# Shaping a nanobody against a helix and strand of an SDR oxidoreductase

How can a binder grip a surface that offers mostly small side chains? The target is an SDR family NAD(P)-dependent oxidoreductase from Mycobacteriales, possibly just one domain of it. At this site, a helix presented alanines, threonines and two acidic residues beside a loop proline and a strand. A nanobody had to cover these small nonpolar patches while accommodating the polar groups around them.

Target sequence: MTNTATFTTLITGVSSGLGAELARQSAALGHDLALCARRTDRLDELATEITASNPSVTVRTYALDVTEGDAVREVFRTADADAGGLDRI

Starting nanobody: QVQLQESGGGLVQAGGSLRLSCAASGTLAGMVFMGWYRQAPGKERELVAGITKSGRLTYADSVKSRFTISRDNAKNTVYLQMNSLKPEDTAVYYCAAIVRRGIHDFYWGQGTQVTVSS

The predicted pose of the binder on its target:
């Protein structure tokens, strides 16, 4: 067992190549993920890919336009509640 | 609930071929992925090959060009054609499905033994 304590990492902008790779690498380290992006179709595909490659990792997805301050606060609150606390952003 | 029924495992000589089948039944709404995982003694379970609802294919580097995953959507069945088998392919092979209902839920078959002898 490599993860006795669960880390949840929130990543915005994951539809970019850099964000997607950060998500893949974080999941490979055993982190649960909260993935945020404007476009939910690509987000869902990435979440499925990561889940398939890391069966013990929980991946949650949130639609988010980071230019909308109220939406950012609401997504962070929701993701924090869903995960029982966020460990990294 | 999703039920997965695997078939096609067995003993084969190196260089030989096997075809695995996995039929899914039950409540299939929300299924986004079907695929094959394997676990050799003393190793962790690893993804071998998979296909998403949209048809996107994934293969482990160790099986690329030798294994082919395919799907019959009418039968909700995926197949793994395993060619040019090597002793290191010896493992229990598990069919898996991922259903997305909020988060992703895994469903697993019982596993089928593949043994490749030299």
């Amino acid at each position: 067992m490599t993860n006795t304590a669960t880390f949840t990492t929130l990543i915005t902008g994951v539809s970019s190549g850099l964000g997607a790779e950060l998500a893949r690498q974080s999941a490979a380290l055993g982190h649960d993920l909260a993935l945020c992006a404007r476009r939910t179709d690509r987000l869902d595909e990435l979440a499925t890919e990561i889940t398939a490659s890391n069966p013990s990792v929980t991946v949650r997805t949130y639609a988010l336009d980071v230019t909308e301050g109220d939406a950012v606060r609401e997504v962070f609150r929701t993701a924090d509640a869903d995960a029982g606390g966020l460990d990294r952003i | 609930q999703v039920q997965l029924q695997e078939s096609g495992g067995g003993l084969v000589q190196a260089g030989g071929s096997l075809r695995l089948s996995c039929a899914a039944s039950g409540t299939l709404a929300g299924m986004v992925f079907m695929g094959w995982y394997r676990q050799a003694p003393g190793k962790e379970r690893e993804l071998v090959a998979g296909i998403t609802k949209s048809g996107r294919l994934t293969y482990a580097d160790s099986v690329k060009s030798r294994f082919t995953i395919s799907r019959d959507n009418a039968k909700n069945t995926v197949y793994l054609q395993m060619n040019s088998l090597k002793p290191e392919d010896t493992a229990v092979y598990y069919c898996a499905a991922i259903v997305r209902r909020g988060i992703h839920d895994f469903y697993w078959g019982q596993g089928t033994q593949v043994t490749v002898s030299s």

All structures and outcomes here are computed predictions, and none has been checked by experiment. Numbering is sequential along each chain, rather than by an antibody scheme. Every mutation was in the nanobody, and each variant was compared with the parent, the best design up to that point.

## 1. Arg100Asn + Phe106His

Arg100Asn + Phe106His left predicted binding about unchanged. In CDR3, Arg100 had made a salt bridge to target Asp44 and a hydrogen bond to Thr61, whereas asparagine only grazed Asp44. His106 preserved the phenylalanine's contacts with target Thr51 and Pro55. New contacts elsewhere, including binder Leu47 against target Ala52, may have compensated. The starting design remained the parent.

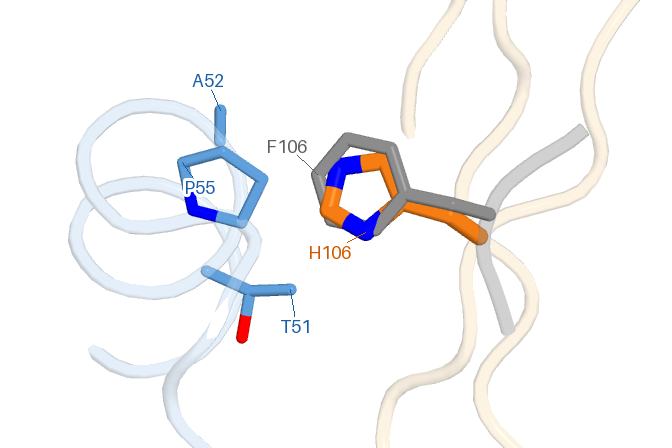
Phe106His near target Thr51, Ala52 and Pro55, with the old side chain gray, the new one orange and target residues blue. In every panel, a dashed line is a polar contact in that particular model; the description keeps to bonds found in a majority of the models.

## 2. Phe33Ser + Thr52His

Phe33Ser + Thr52His was strongly disfavored by the calculation, which found no reliable binding arrangement. Phe33 in CDR1 had covered target Thr48 and Ala52, while the binder's Thr52 in CDR2 had no lasting contact. Losing the ring was a plausible cause, though the histidine could also have interfered.

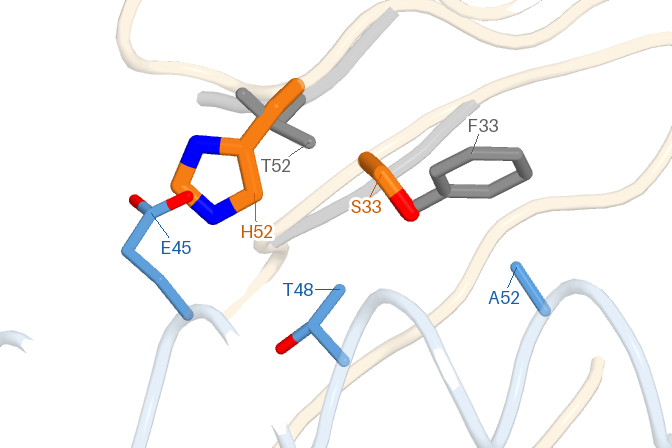
Thr52His + Phe33Ser laid onto the parent's pose, near target Glu45, Thr48 and Ala52.

## 3. Phe33Ser + Ile98Glu

Phe33Ser + Ile98Glu brought a large predicted loss, again without a dependable pose. Ile98 in CDR3 had rested against target Thr51 and Ala52. The pair removed two hydrophobic side chains from the helix and introduced a charge that would probably be costly to bury.

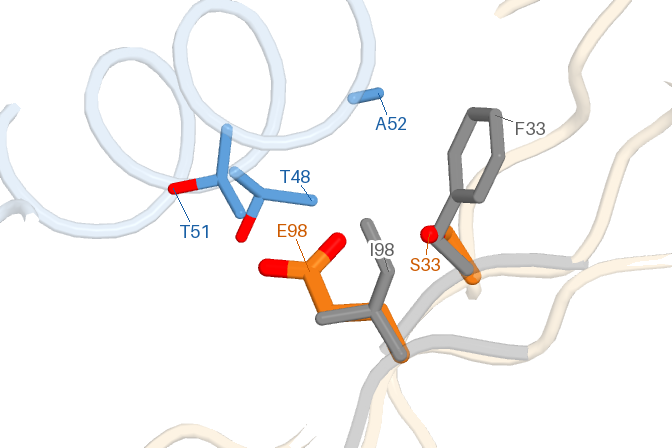
Ile98Glu + Phe33Ser overlaid on the parent's pose, beside target Thr48, Thr51 and Ala52.

## 4. Arg100Asn + His104Tyr

Arg100Asn + His104Tyr was predicted to boost binding, and became the parent. His104 in CDR3 had touched target Ala47 and Thr51 and hydrogen-bonded to Thr48. Tyrosine gave up that bond but extended the contact to Asp44, Val59 and Thr61, adding a hydrogen bond to Asp44 and a backbone-to-backbone bond with Val59. Asn100 also hydrogen-bonded to Asp44, replacing the salt bridge. A larger ring spanning helix and strand offered a likely explanation, although neither mutation was tried alone.

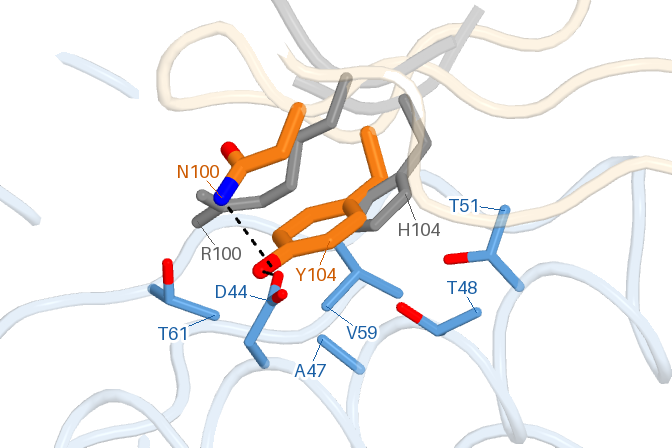
His104Tyr + Arg100Asn with target Asp44, Ala47, Thr48, Thr51, Val59 and Thr61.

## 5. Gly102Ser + Tyr104Arg

Gly102Ser + Tyr104Arg was expected to hurt binding. Arg104 formed a salt bridge with target Asp44 but covered less of the strand, and binder Asn100 lost its hydrogen bond. Serine gave up the faint strand contacts of Gly102 in CDR3. Charge pairing apparently could not offset these losses.

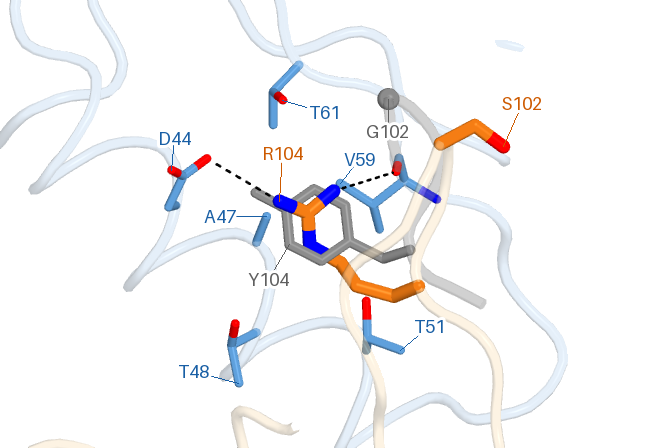
Tyr104Arg + Gly102Ser near target Asp44, Ala47, Thr51, Val59 and Thr61.

## 6. Arg56Gly + Tyr104Arg

The calculation disfavored Arg56Gly + Tyr104Arg. Glycine removed a salt bridge from CDR2 to target Glu45. Arg104 again paired with Asp44 but lacked tyrosine's strand contacts. Binder Phe33 also lost touch with Thr48, and Asn100 its bond to Asp44, so the cost may have been spread across the interface.

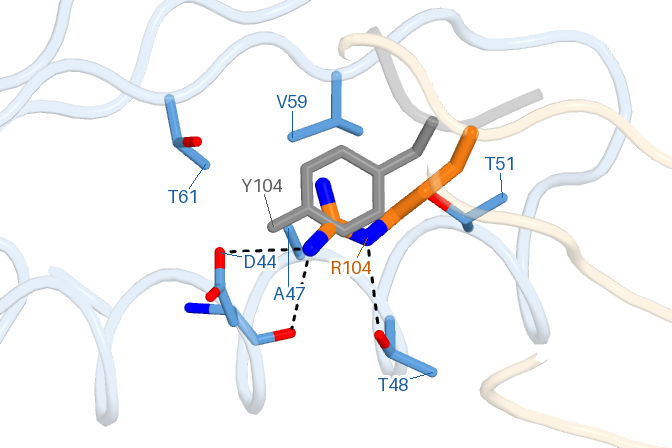
Tyr104Arg among target Asp44, Ala47, Thr48, Thr51, Val59 and Thr61.

## 7. Gly102Trp + Tyr104Glu

Gly102Trp + Tyr104Glu was predicted to diminish binding sharply, and no trustworthy pose emerged. Glutamate would put a negative charge where tyrosine had bonded to target Asp44, while tryptophan might crowd the strand that glycine had only brushed.

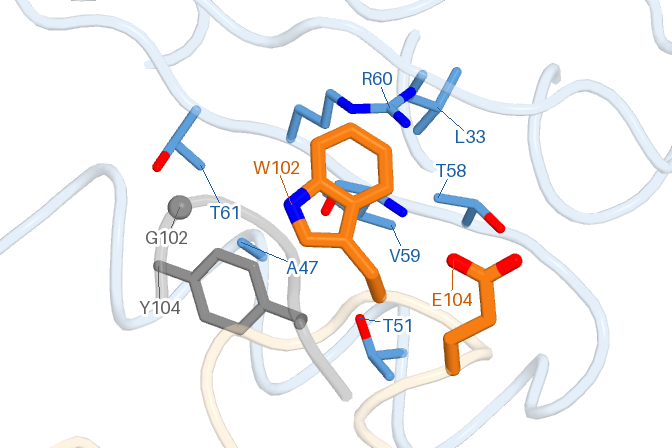
Tyr104Glu + Gly102Trp placed on the parent's pose, near target Ala47, Thr51 and Thr58 through Thr61.

## 8. Ile103Gln + Tyr104His

Ile103Gln + Tyr104His gave a predicted loss. Gln103 in CDR3 kept isoleucine's contacts with target Thr58 and Arg60 and added a hydrogen bond to Arg60. His104 retained the backbone bond to Val59 and bonded to Thr48, but no longer reached Asp44 or Thr61, which may have mattered more.

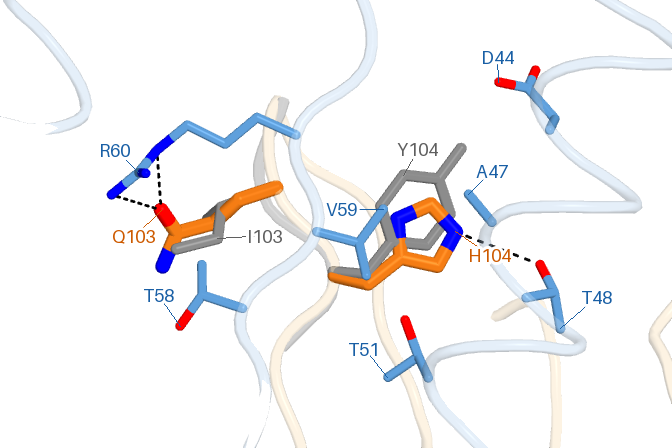
Tyr104His + Ile103Gln with target Asp44, Thr48, Thr51, Thr58, Val59 and Arg60.

## 9. Arg56His + Ile98Thr

Arg56His + Ile98Thr was disfavored by the calculation. Histidine lost the salt bridge to target Glu45. Threonine, smaller and more polar than isoleucine, left Ala52 and scarcely reached Thr51, suggesting that the helix was less well covered.

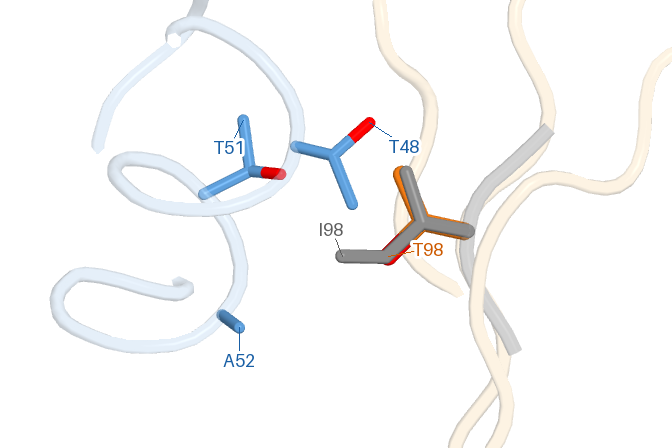
Ile98Thr beside target Thr48, Thr51 and Ala52.

## 10. Val32Ile + Ile98Pro

Val32Ile + Ile98Pro was expected to hurt badly, with no credible pose obtained. Val32 in CDR1 had lain against target Thr48, and isoleucine added only one carbon. Proline seemed the likelier culprit, since it would remove Ile98's reach and restrict the backbone at the base of CDR3.

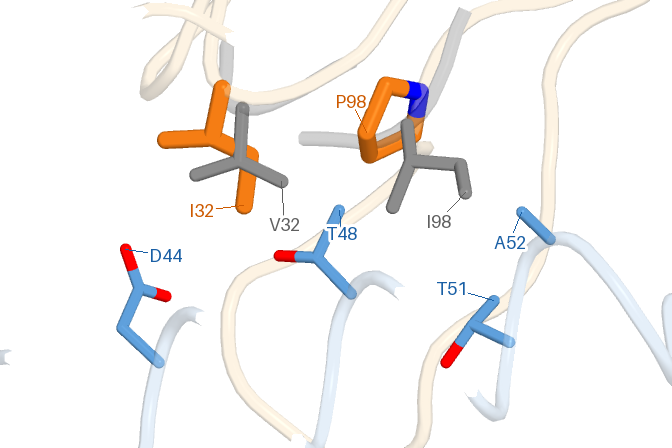
Val32Ile + Ile98Pro superimposed on the parent's pose, near target Asp44, Thr48, Thr51 and Ala52.

## 11. Gly102Leu + Ile103Leu

Gly102Leu + Ile103Leu was roughly neutral in the calculation, so the parent stayed. Leu103 met target Thr58 and Arg60 as isoleucine had, while Leu102 found no steady partner. Binder Asn100 lost its bond to Asp44, and Tyr104 its backbone bond to Val59. The contacts did not explain why this cost so little.

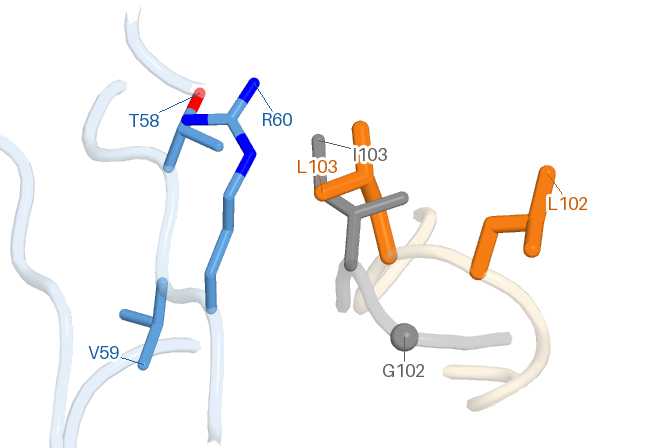
Ile103Leu + Gly102Leu beside target Thr58, Val59 and Arg60.

## 12. Ile103Gln + Tyr104Gln

With Ile103Gln + Tyr104Gln, predicted binding held about level, and the parent was kept. Gln104 lost target Asp44 and Thr61 but retained Ala47, Thr51 and Val59. Gln103 bonded to Arg60, and binder Gly102 gained a backbone bond with Thr61. Only position 104 differed from variant 8, so glutamine suited this background better than histidine, perhaps through closer contact with the strand.

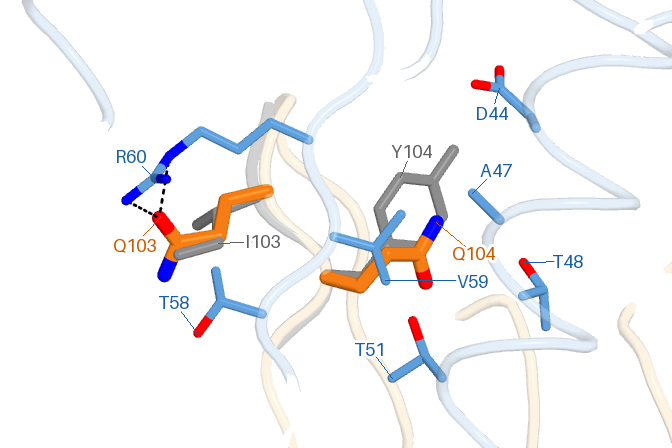
Tyr104Gln + Ile103Gln near target Ala47, Thr51, Thr58, Val59 and Arg60.

## 13. Asn100Gly + Phe106Gly

Asn100Gly + Phe106Gly was predicted to diminish binding. It removed a hydrogen bond to target Asp44 and the ring covering Thr51 and Pro55, although binder Gly102 gained a backbone bond with Thr61. Since variant 11 had tolerated losing the Asp44 bond, the missing ring or a floppier loop seemed more likely responsible.

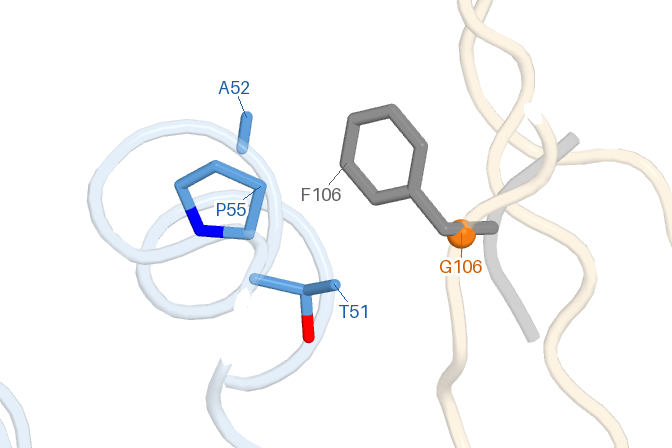
Phe106Gly near target Thr51, Ala52 and Pro55.

## 14. Arg56Leu + Ile103Leu

Arg56Leu + Ile103Leu produced no clear predicted change and was not kept. Leu103 preserved the contacts with target Thr58 and Arg60. Leu56 lost the Glu45 salt bridge, and binder Trp108 left Pro55. The salt bridge thus looked dispensable, shifting suspicion in variants 6 and 9 toward Tyr104Arg and Ile98Thr.

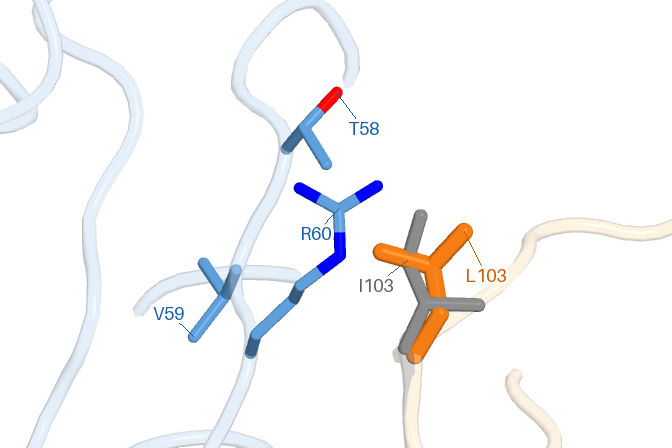
Ile103Leu alongside target Thr58, Val59 and Arg60.

## 15. Phe33Asn + Tyr104His

Phe33Asn + Tyr104His led to a large predicted loss and no reliable pose. Histidine at 104 had been compatible with a defined complex before. That pointed to the loss of Phe33's nonpolar cover over target Thr48 and Ala52, as in the serine variants.

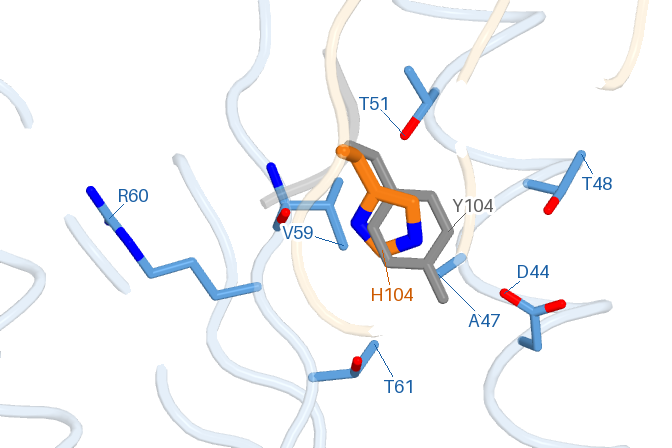
Tyr104His laid onto the parent's pose, near target Asp44, Ala47, Thr51, Val59 and Thr61.

## 16. Leu28Ile + Tyr104Pro

Leu28Ile + Tyr104Pro was expected to hurt. Position 28 in CDR1 made no steady contact with either side chain. Pro104 touched only target Thr51 and, lacking a backbone NH, could not donate a hydrogen bond to the strand. Binder Phe33, Arg56 and Asn100 also lost contacts, suggesting a wider disturbance.

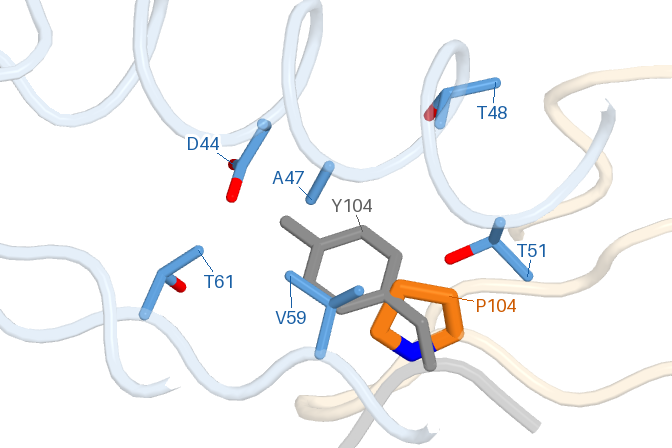
Tyr104Pro with target Asp44, Ala47, Thr51, Val59 and Thr61.

## 17. Ile98Thr + Tyr104Arg

The calculation strongly disfavored Ile98Thr + Tyr104Arg. Thr98 hardly reached target Thr51, and Arg104 paired with Asp44 at the expense of the strand contacts. Each mutation had appeared in variants with smaller predicted losses, so their costs probably accumulated.

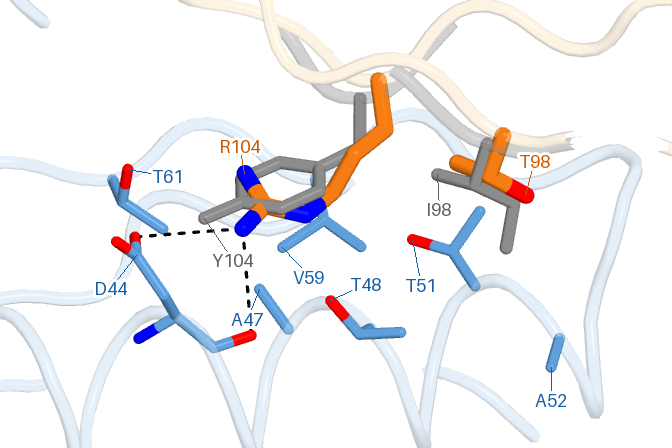
Tyr104Arg + Ile98Thr near target Asp44, Ala47, Thr51, Ala52 and Val59.

## 18. Ile103Pro + Phe106His

Ile103Pro + Phe106His gave a predicted gain and became the parent. Pro103 kept contact with target Arg60 but left Thr58, and His106 still covered Thr51 and Pro55. Binder Leu47, in the framework, gained contact with target Ala52, while Asn100 lost its Asp44 bond and Tyr104 some contact with Val59. These exchanges did not clearly explain the gain. Proline may have stiffened CDR3 in a suitable shape, but its effect was not separated from histidine's.

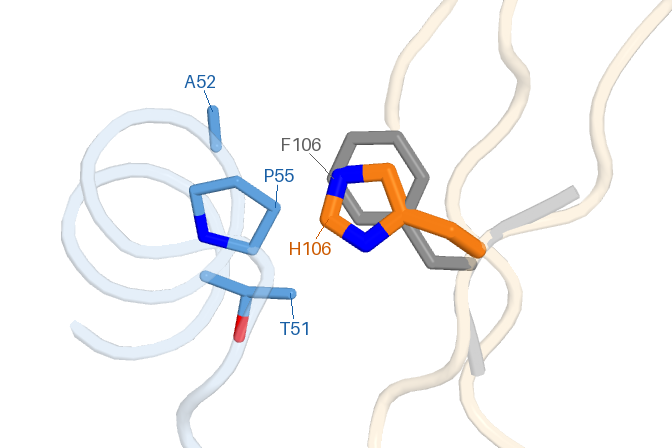
Phe106His beside target Thr51, Ala52 and Pro55.

## What this target wants from a binder

Variant 18 was the best design overall, carrying Arg100Asn + Ile103Pro + His104Tyr + Phe106His. The calculation favored it by a large margin over the start and modelled its interface with confidence.

Final nanobody: QVQLQESGGGLVQAGGSLRLSCAASGTLAGMVFMGWYRQAPGKERELVAGITKSGRLTYADSVKSRFTISRDNAKNTVYLQMNSLKPEDTAVYYCAAIVNRGPYDHYWGQGTQVTVSS

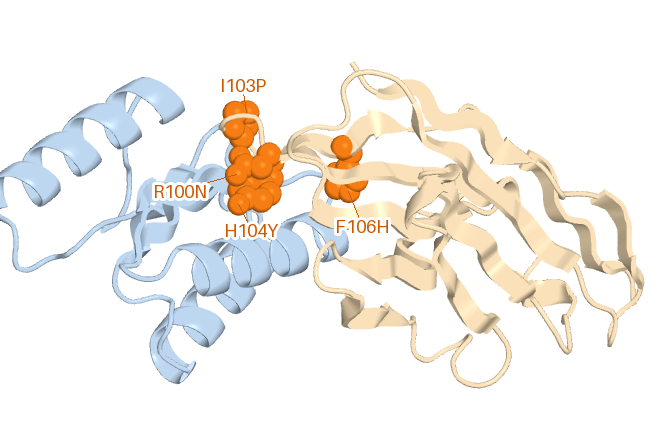
The whole final complex, with the target pale blue, the binder pale orange and side chains that differ from the start as orange spheres.

The predictions favored hydrophobic cover of the target helix at Thr48, Thr51 and Ala52, supplied by binder Val32, Phe33 and Ile98. The framework contributed too: Leu47 touched Ala52, Tyr37 bonded to its backbone, and Trp108 met Pro55. At binder position 104, the favored designs had tyrosine, which spanned helix and strand and hydrogen-bonded to target Asp44 and the backbone of Val59. Glutamine was tolerated there alongside Gln103. Position 106 suited a ring over target Thr51 and Pro55, and position 103 accepted several side chains, with proline in the best design.

The predictions argued against small polar residues at binder position 33, against threonine, glutamate or proline at 98, and against charge or proline at 104. Salt bridges to the target's acidic residues appeared to matter less than close coverage of the helix and neighboring strand. Because mutations always came in pairs, these preferences for individual positions remain inferences.